Side-chain swaps in a minibinder against a YjgF family protein

The target is a putative translation initiation inhibitor of the YjgF family.

Target sequence: MSTIQRIQTGPRMSKIVIHSGVVYLSGQTASGGEFASGNITEQTQAVLAKIDNLLAEAGSDKTRILSTTIYLKTMEDFATMNVAWESWINPEHTPARATVQALMASPDLRVEMSVVAACD

Starting minibinder sequence: DPASEQEEGESDEEYDGRLQRQIRWLEYLYRQARAAIREVQRMKANGEGSLTPAQLESEIQNLENLLPLFKRRGQDARRALRENRRRMGR

Predicted complex (target, then binder):
Amino acid sequence: MSTIQRIQTGPRMSKIVIHSGVVYLSGQTASGGEFASGNITEQTQAVLAKIDNLLAEAGSDKTRILSTTIYLKTMEDFATMNVAWESWINPEHTPARATVQALMASPDLRVEMSVVAACD
Amino acid sequence: DPASEQEEGESDEEYDGRLQRQIRWLEYLYRQARAAIREVQRMKANGEGSLTPAQLESEIQNLENLLPLFKRRGQDARRALRENRRRMGR
Repeated sequence: MSTIQRIQTGPRMSKIVIHSGVVYLSGQTASGGEFASGNITEQTQAVLAKIDNLLAEAGSDKTRILSTTIYLKTMEDFATMNVAWESWINPEHTPARATVQALMASPDLRVEMSVVAACD
Repeated sequence: DPASEQEEGESDEEYDGRLQRQIRWLEYLYRQARAAIREVQRMKANGEGSLTPAQLESEIQNLENLLPLFKRRGQDARRALRENRRRMGR
């Protein structure tokens, strides 16, 4: 029998869901922070910092990421987003990754990341 | 640079390999940042896409600020590699 743990639970979603040694993070954006209207580098770095914090809270870290789906408002941001991502990721433990274009919930948001990681 | 320091429990041979991979990774990052700058400059010059010239210039500045950091880290890693190889008799 496996227990589902939920952390930072709100009325719409939990930011962290853990089941059977797997961590599922809610989609992360720069929303609600200093860089919510920033350029793609600033927004990507803000998103990655949030992912770091949520993974740590779940007993995980970026070397244990299994999969990341990256949503970009425009593919014009792809190369610049990748510089920030590649500066952050551990090149010896890269996750599975997809990057696609998508409209975001707010017009100022340029990137969102959905992360699944191993824990414990 | 802490990333260029030998880790606790890491053998000299393991450290050598990690430093070589780190050097290649930093060279790659430097090239990727330069390529991204060229792409953003092209978009700005051509008026392409949905981003304003000010937004594009902000991106160029952020990317340009990363280049000396990658270069310095690369220099640190190369120094550490030379020192470690000297200890190993290579």

Every structure and every verdict on binding here comes from computation, with no experimental measurement behind it.

Candidate 1. The starting design is the first parent, and the swap is leucine 51 to glutamate, in a binder loop that grazes the target's Glu76, Asp77 and Arg110. The candidate ranks worse, so the leucine stays. No reliable pose emerges, but a plausible reason is that the added negative charge sits poorly beside the target's acidic pair, despite the nearby arginine.

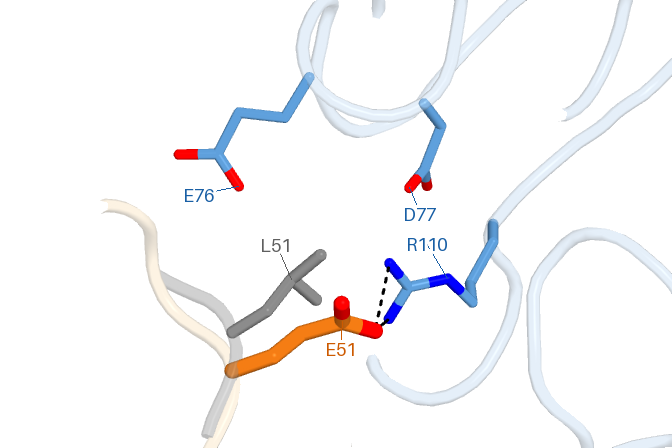
Leucine 51 to glutamate, with the old side chain in gray, the new one in orange, and target residues Glu76, Asp77 and Arg110 in blue. In every panel, a dashed line is a polar contact in that particular model; some don't hold up in repeat predictions, and the text doesn't count them.

Candidate 2. Alanine 3 to leucine changes a loop residue near the binder's amino terminus that has no lasting contact with the target. This candidate scores above the parent and replaces it. Leu3 brushes the target's Asn90, while hydrogen bonds disappear between binder Tyr28 and target Glu86 and between the backbone of binder Gly49 and target Glu76. These contacts do not readily explain the gain.

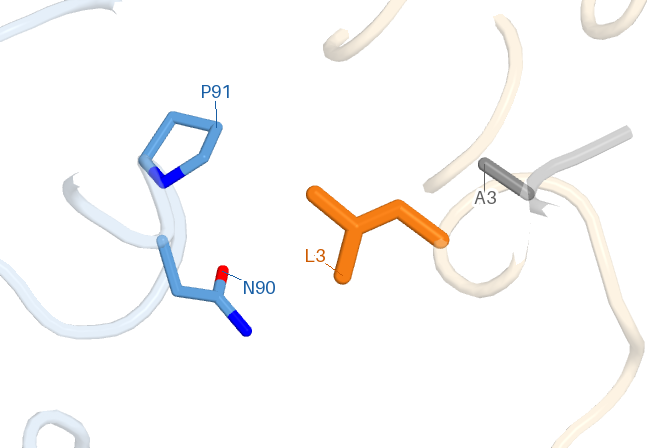
Alanine 3 to leucine, shown with the target's Asn90 and Pro91.

Candidate 3. In the binder's first helix, the swap is arginine 21 to asparagine. The arginine forms a salt bridge with the target's Glu92. The result ranks worse than the parent, which is kept. Asn21 finds no stable partner, probably because it is short and uncharged, and a new hydrogen bond from binder Glu59 to target Thr80 apparently fails to compensate.

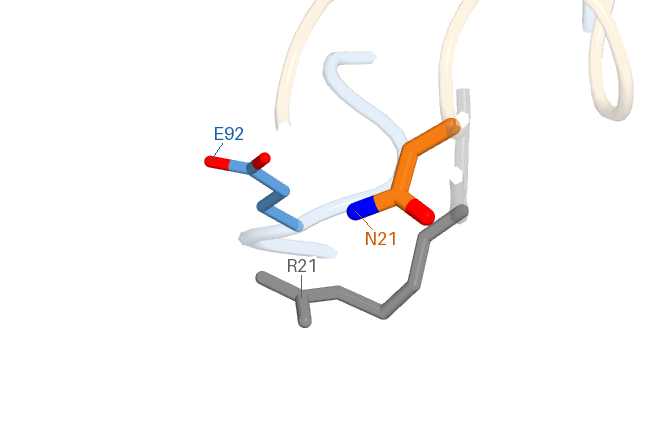
Arginine 21 to asparagine, shown with the target's Glu92.

Candidate 4. Farther along that helix, alanine 36 to methionine alters a residue in light contact with the target's Ala79, Thr80 and Val83. The candidate scores far below the parent and is dropped. It cannot be placed on the target with confidence. Where even an alanine reaches the opposing helix, there is probably too little room for a long side chain.

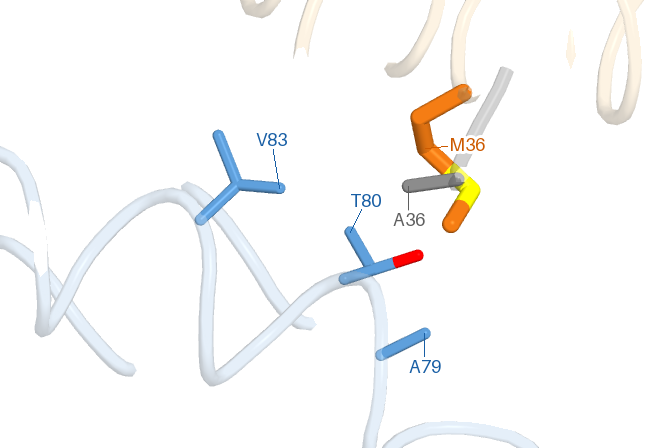
Alanine 36 to methionine, with target residues Ala79, Thr80 and Val83.

Candidate 5. Leucine 51 to arginine returns to the binder loop, where the current parent's leucine rests against the target's Arg110. The ranking is about the same, and the leucine is retained. Arg51 forms salt bridges with target Glu76 and Asp77, but also lies against the positively charged Arg110. Attraction and repulsion may roughly cancel, with this mixed but mostly acidic patch accepting arginine more readily than glutamate.

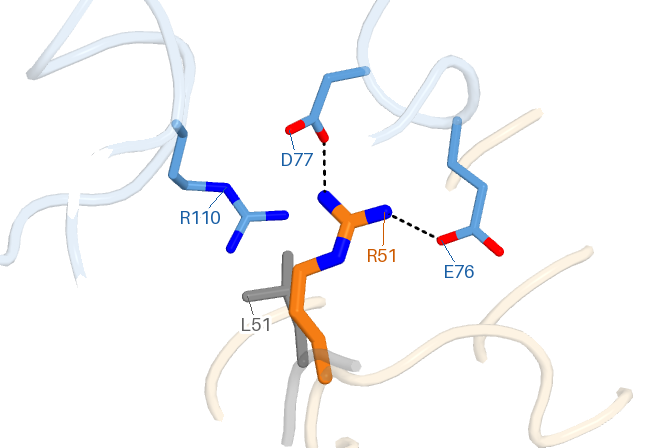
Leucine 51 to arginine, with target residues Glu76, Asp77 and Arg110.

Candidate 6. In the binder's second helix, phenylalanine 70 to arginine replaces a ring that lies against the target's Val83 and Ser87. This ranks far worse, leaving the parent in place. The prediction yields no trustworthy pose. The likely cost is that nonpolar cover for the valine gives way to a charged group that prefers water.

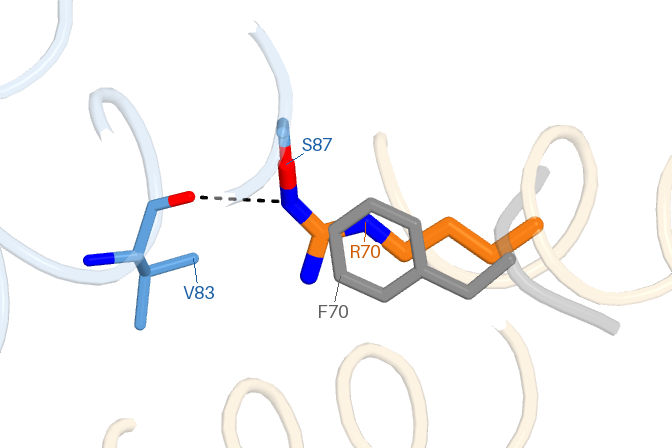
Phenylalanine 70 to arginine, shown with the target's Val83 and Ser87.

Candidate 7. The swap is glutamate 59 to lysine, also in the second helix. The glutamate nestles against the target's Asn39, Ile40 and Thr80, and hydrogen bonds to Thr41 and the backbone of Ile40. Lysine scores far below the parent and is not kept. With no dependable pose, the reason must be inferred: a carboxylate accepts hydrogen bonds, whereas lysine donates them, reaches farther and carries the opposite charge.

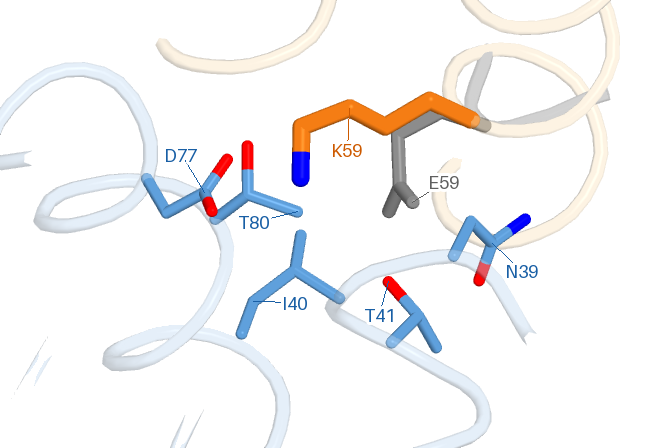
Glutamate 59 to lysine, laid onto the parent's pose, with target residues Asn39, Ile40, Thr41, Asp77 and Thr80.

Candidate 8. Glutamate 59 to arginine replaces the same binder residue, with its hydrogen bonds to target Ile40 and Thr41. The candidate ranks far worse, and the parent stands. Its placement is again uncertain. Arginine is rich in donor groups but cannot accept a hydrogen bond from a backbone amide, and its size and charge may suit a site near the target's Arg110 poorly.

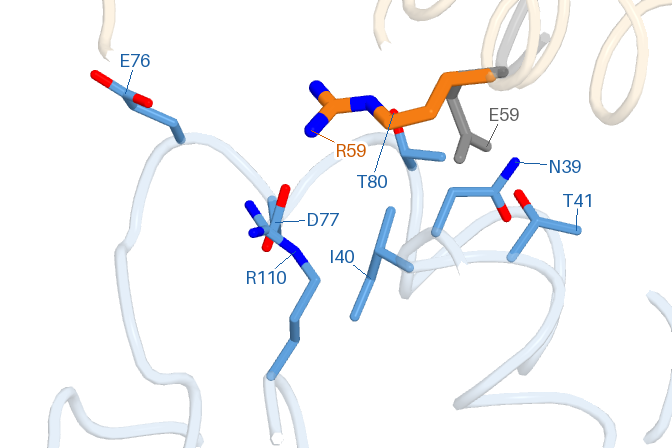
Glutamate 59 to arginine, overlaid on the parent's pose, with target residues including Asn39, Ile40, Thr41 and Arg110.

Candidate 9. Valine 40 to leucine slightly enlarges a residue in the binder's first helix that just reaches the target's Thr80. It ranks better and becomes the parent. Leu40 makes the same glancing contact, so the contacts leave the gain unexplained. Leucine generally favors helices more than valine does, which might help the binder hold its shape.

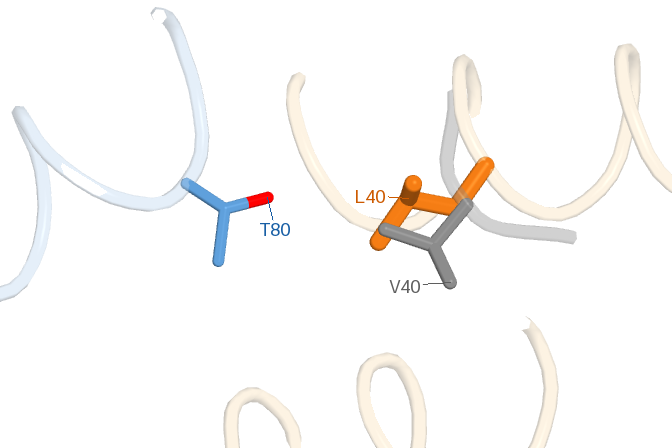
Valine 40 to leucine on the binder, shown with the target's Thr80.

Candidate 10. Arginine 73 to glutamate reverses a charge in the second helix, where the arginine hydrogen bonds to the backbone of target Ser87. The swap scores far below the parent and is discarded. Glu73 has no persistent target contact, presumably because it cannot donate to a backbone carbonyl. The effect seems to spread: binder Arg18 no longer rests on target Glu92, and binder Glu59 loses its hydrogen bond to the backbone of target Ile40.

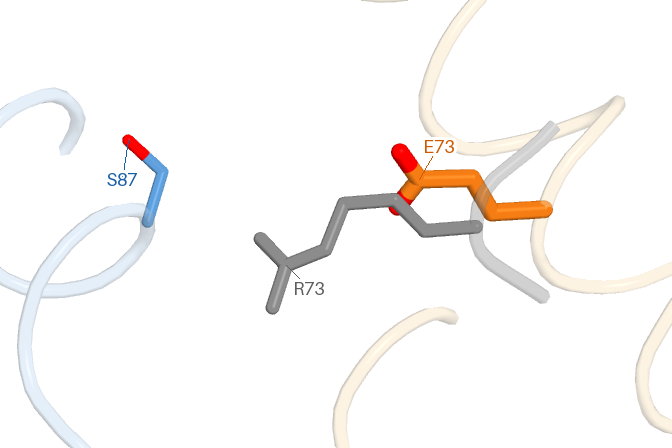
Arginine 73 to glutamate, shown with the target's Ser87.

Candidate 11. The swap is leucine 66 to tyrosine, at a position in the second helix that only skims the target's Thr41, Gln45 and Val83. This candidate ranks far better and takes over as parent. Tyr66 presses against target Val83, Ala84 and Ser87 and hydrogen bonds to Gln45. The larger ring appears to fill space that leucine leaves open, although this swap alone cannot separate the ring's contribution from the hydroxyl's.

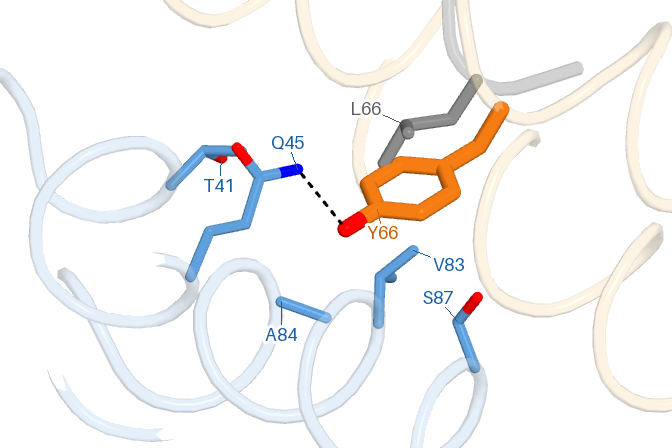
Leucine 66 to tyrosine, with target residues Thr41, Gln45, Val83, Ala84 and Ser87.

Candidate 12. Next comes glutamate 59 to tryptophan. In this parent, the glutamate hydrogen bonds to the target's Asn39 and Thr41, including the latter's backbone, and sits against Asn39, Ile40 and Thr80. Tryptophan ranks far worse, so the parent is unchanged. No convincing pose is found. Since a neutral residue also fares badly here, positive charge is unlikely to be the whole problem; excess bulk and loss of the carboxylate would fit lysine, arginine and tryptophan alike.

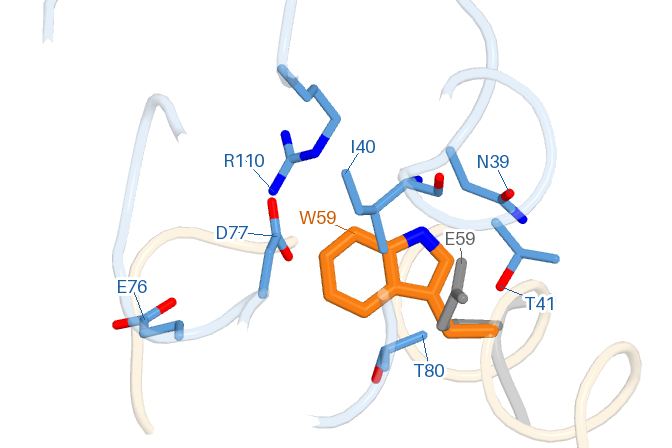
Glutamate 59 to tryptophan, placed on the parent's pose, with target residues including Asn39, Ile40, Thr41 and Thr80.

Candidate 13. Two binder swaps come together: leucine 40 to histidine and leucine 63 to threonine. Leu40 lightly touches target Thr80, while Leu63, in the second helix, sits firmly on target Thr80 and Val83. The pair scores far below the parent, and both leucines stay. The model gives no reliable arrangement for the complex. Making this nonpolar part of the binder more polar probably weakens its packing, but neither swap can be singled out.

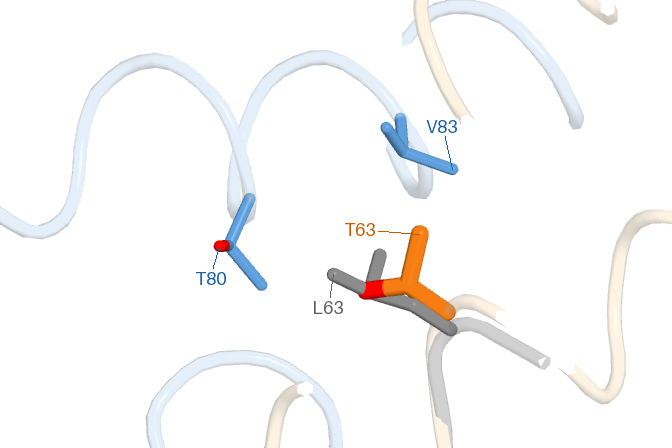
Leucine 63 to threonine, shown with the target's Thr80 and Val83.

Candidate 14. Arginine 18 to glutamate changes a residue in the first helix that leans on the target's Glu92. The candidate ranks far worse and is set aside. Glu18 keeps no regular contact, plausibly because the acidic side chains repel. Binder Arg73 also loses its hydrogen bond to the backbone of target Ser87. New packing of binder Tyr28 on target Glu86, and of binder Ala36 on target Ala79, does not rescue the ranking.

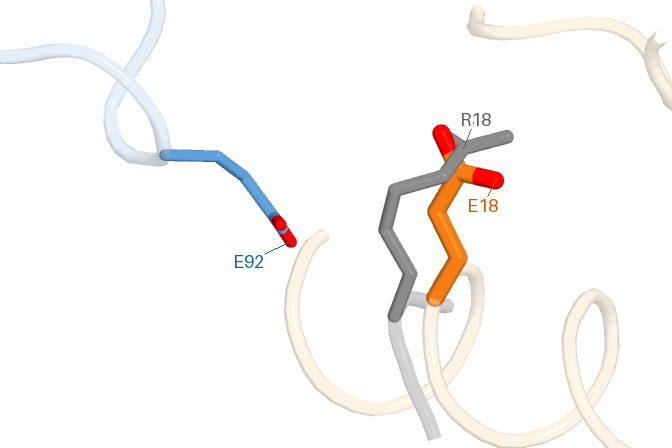
Arginine 18 to glutamate, shown with the target's Glu92.

Candidate 15. Glutamate 59 to aspartate is paired with asparagine 62 to serine, shortening neighbors on the binder's second helix. Glu59 hydrogen bonds to target Asn39 and Thr41 and touches Ile40 and Thr80; Asn62 hydrogen bonds to target Asn39 and rests on Thr41. Together the swaps score above the parent, and both are carried forward. Ser62 preserves the asparagine's contacts. Asp59 hydrogen bonds to the backbone of target Ile40 and forms a salt bridge with Arg110, though it lies near the like-charged Asp77. The backbone of binder Ser58 gains a hydrogen bond to target Asn39, and binder Tyr66 now meets target Thr41. Shorter side chains may let the helix settle closer, but the credit belongs to the pair.

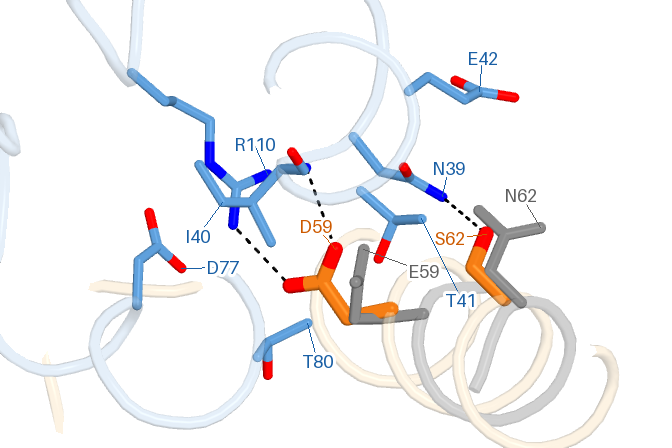
Glutamate 59 to aspartate and asparagine 62 to serine, with target residues including Asn39, Ile40, Thr41, Asp77 and Arg110.

Candidate 16. Leucine 63 to glutamine replaces the binder side chain lying across the target's Thr80 and Val83. It ranks worse, and the parent keeps its leucine. Gln63 retains those contacts and adds hydrogen bonds to target Thr41 and the backbone of Thr80, while binder Tyr28 gains packing and a hydrogen bond with target Glu86. Extra hydrogen bonds need not help: here they may fail to repay the cost of taking an amide out of water.

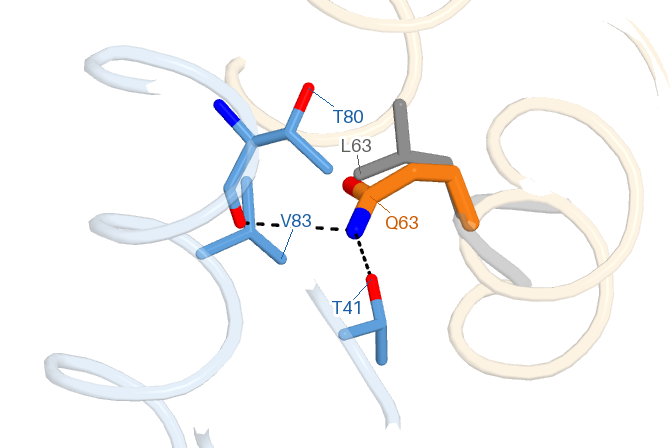
Leucine 63 to glutamine, with target residues Thr41, Thr80 and Val83.

Candidate 17. Tyrosine 66 to phenylalanine removes the hydroxyl that hydrogen bonds to target Gln45, from a ring that contacts target Thr41, Val83, Ala84 and Ser87. The candidate scores about level with the parent, which keeps its tyrosine. Phe66 maintains all the packing without the hydrogen bond. This suggests that the aromatic ring supplies most of the advantage over leucine.

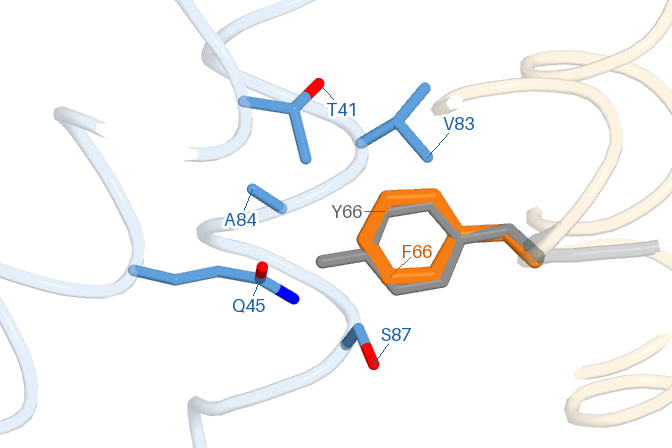
Tyrosine 66 to phenylalanine, with target residues Thr41, Gln45, Val83, Ala84 and Ser87.

Candidate 18. Arginine 21 to tyrosine accompanies tyrosine 66 to threonine. In the parent, Arg21 forms a salt bridge with target Glu92, and Tyr66 covers the target's Thr41, Val83, Ala84 and Ser87 while bonding to Gln45. The combination ranks worse, and neither swap is kept. Tyr21 lies against target Pro91, while Thr66 has no steady partner. Binder Tyr28 gains packing and a hydrogen bond with target Glu86, and binder Leu29 meets target Ser87, but binder Arg18 and Arg73 lose their respective contacts with target Glu92 and the Ser87 backbone. Losing the ring at 66, the salt bridge or both could account for the decline.

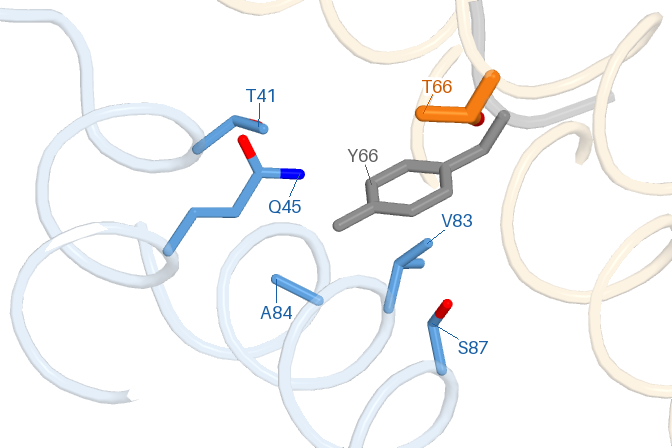
Tyrosine 66 to threonine, with target residues Thr41, Gln45, Val83, Ala84 and Ser87.

Candidate 19. Glycine 74 to tyrosine adds a ring to the binder's second helix at a position with no consistent target contact. The ranking is essentially unchanged, and the glycine stays. Tyr74 does not engage the target either, so the added bulk probably lies too far from the interface to matter.

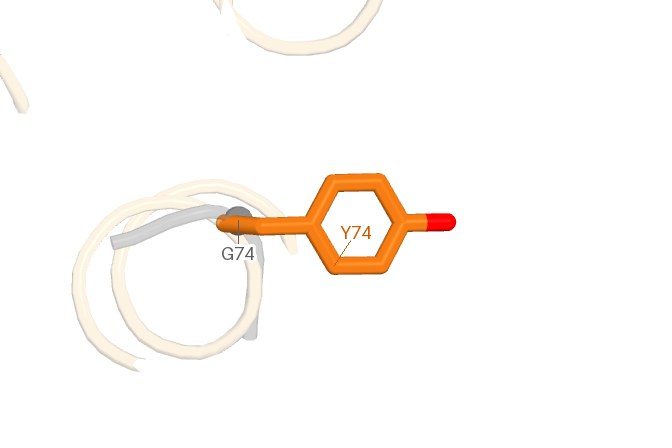
Glycine 74 to tyrosine, with no target residue near enough to be drawn.

The best design overall is candidate 15, which ranks far better than the start and has a confidently predicted interface. It carries alanine 3 to leucine, valine 40 to leucine, glutamate 59 to aspartate, asparagine 62 to serine and leucine 66 to tyrosine.

Final sequence: DPLSEQEEGESDEEYDGRLQRQIRWLEYLYRQARAAIRELQRMKANGEGSLTPAQLESDIQSLENYLPLFKRRGQDARRALRENRRRMGR

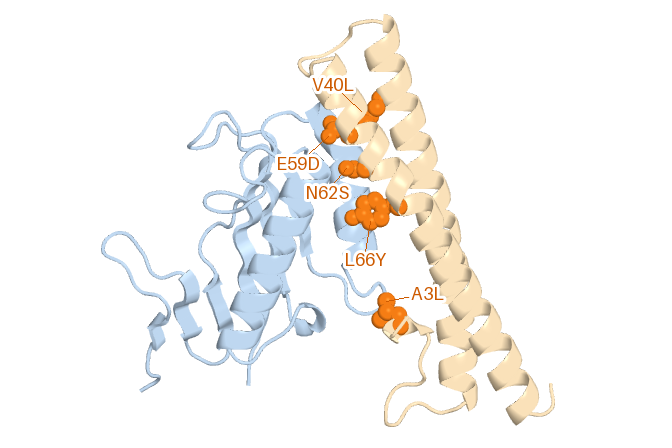
The whole final complex, with the target in pale blue, the binder in pale orange and the side chains that differ from the start as orange spheres.

Against this target, the predictions favor a binder that covers the helical surface around the target's Thr80, Val83, Ala84 and Ser87 with largely nonpolar side chains. On the binder, that means leucine at 63, phenylalanine at 70 and an aromatic ring at 66, where tyrosine and phenylalanine do about equally well. Small alanine is preferred to methionine at binder position 36, and leucine is favored at 3 and 40, though the contacts do not show why.

Around that core, the predictions favor well-matched polar groups. Binder position 59 calls for an acidic side chain facing the target's Asn39, Ile40 and Thr41, and the best combination tried is aspartate there, reaching target Arg110, with serine at 62. Arginines at binder positions 18 and 21 suit the target's Glu92, and arginine at 73 suits the backbone of target Ser87.

Predicted binding suffers when the binder has bulky or positive residues at 59, glutamate at 18, 51 or 73, or polar replacements in the nonpolar core. A new salt bridge or hydrogen bond is no guarantee of a better rank, so the predictions favor keeping the core's fit and weighing each polar group against all of its neighbors.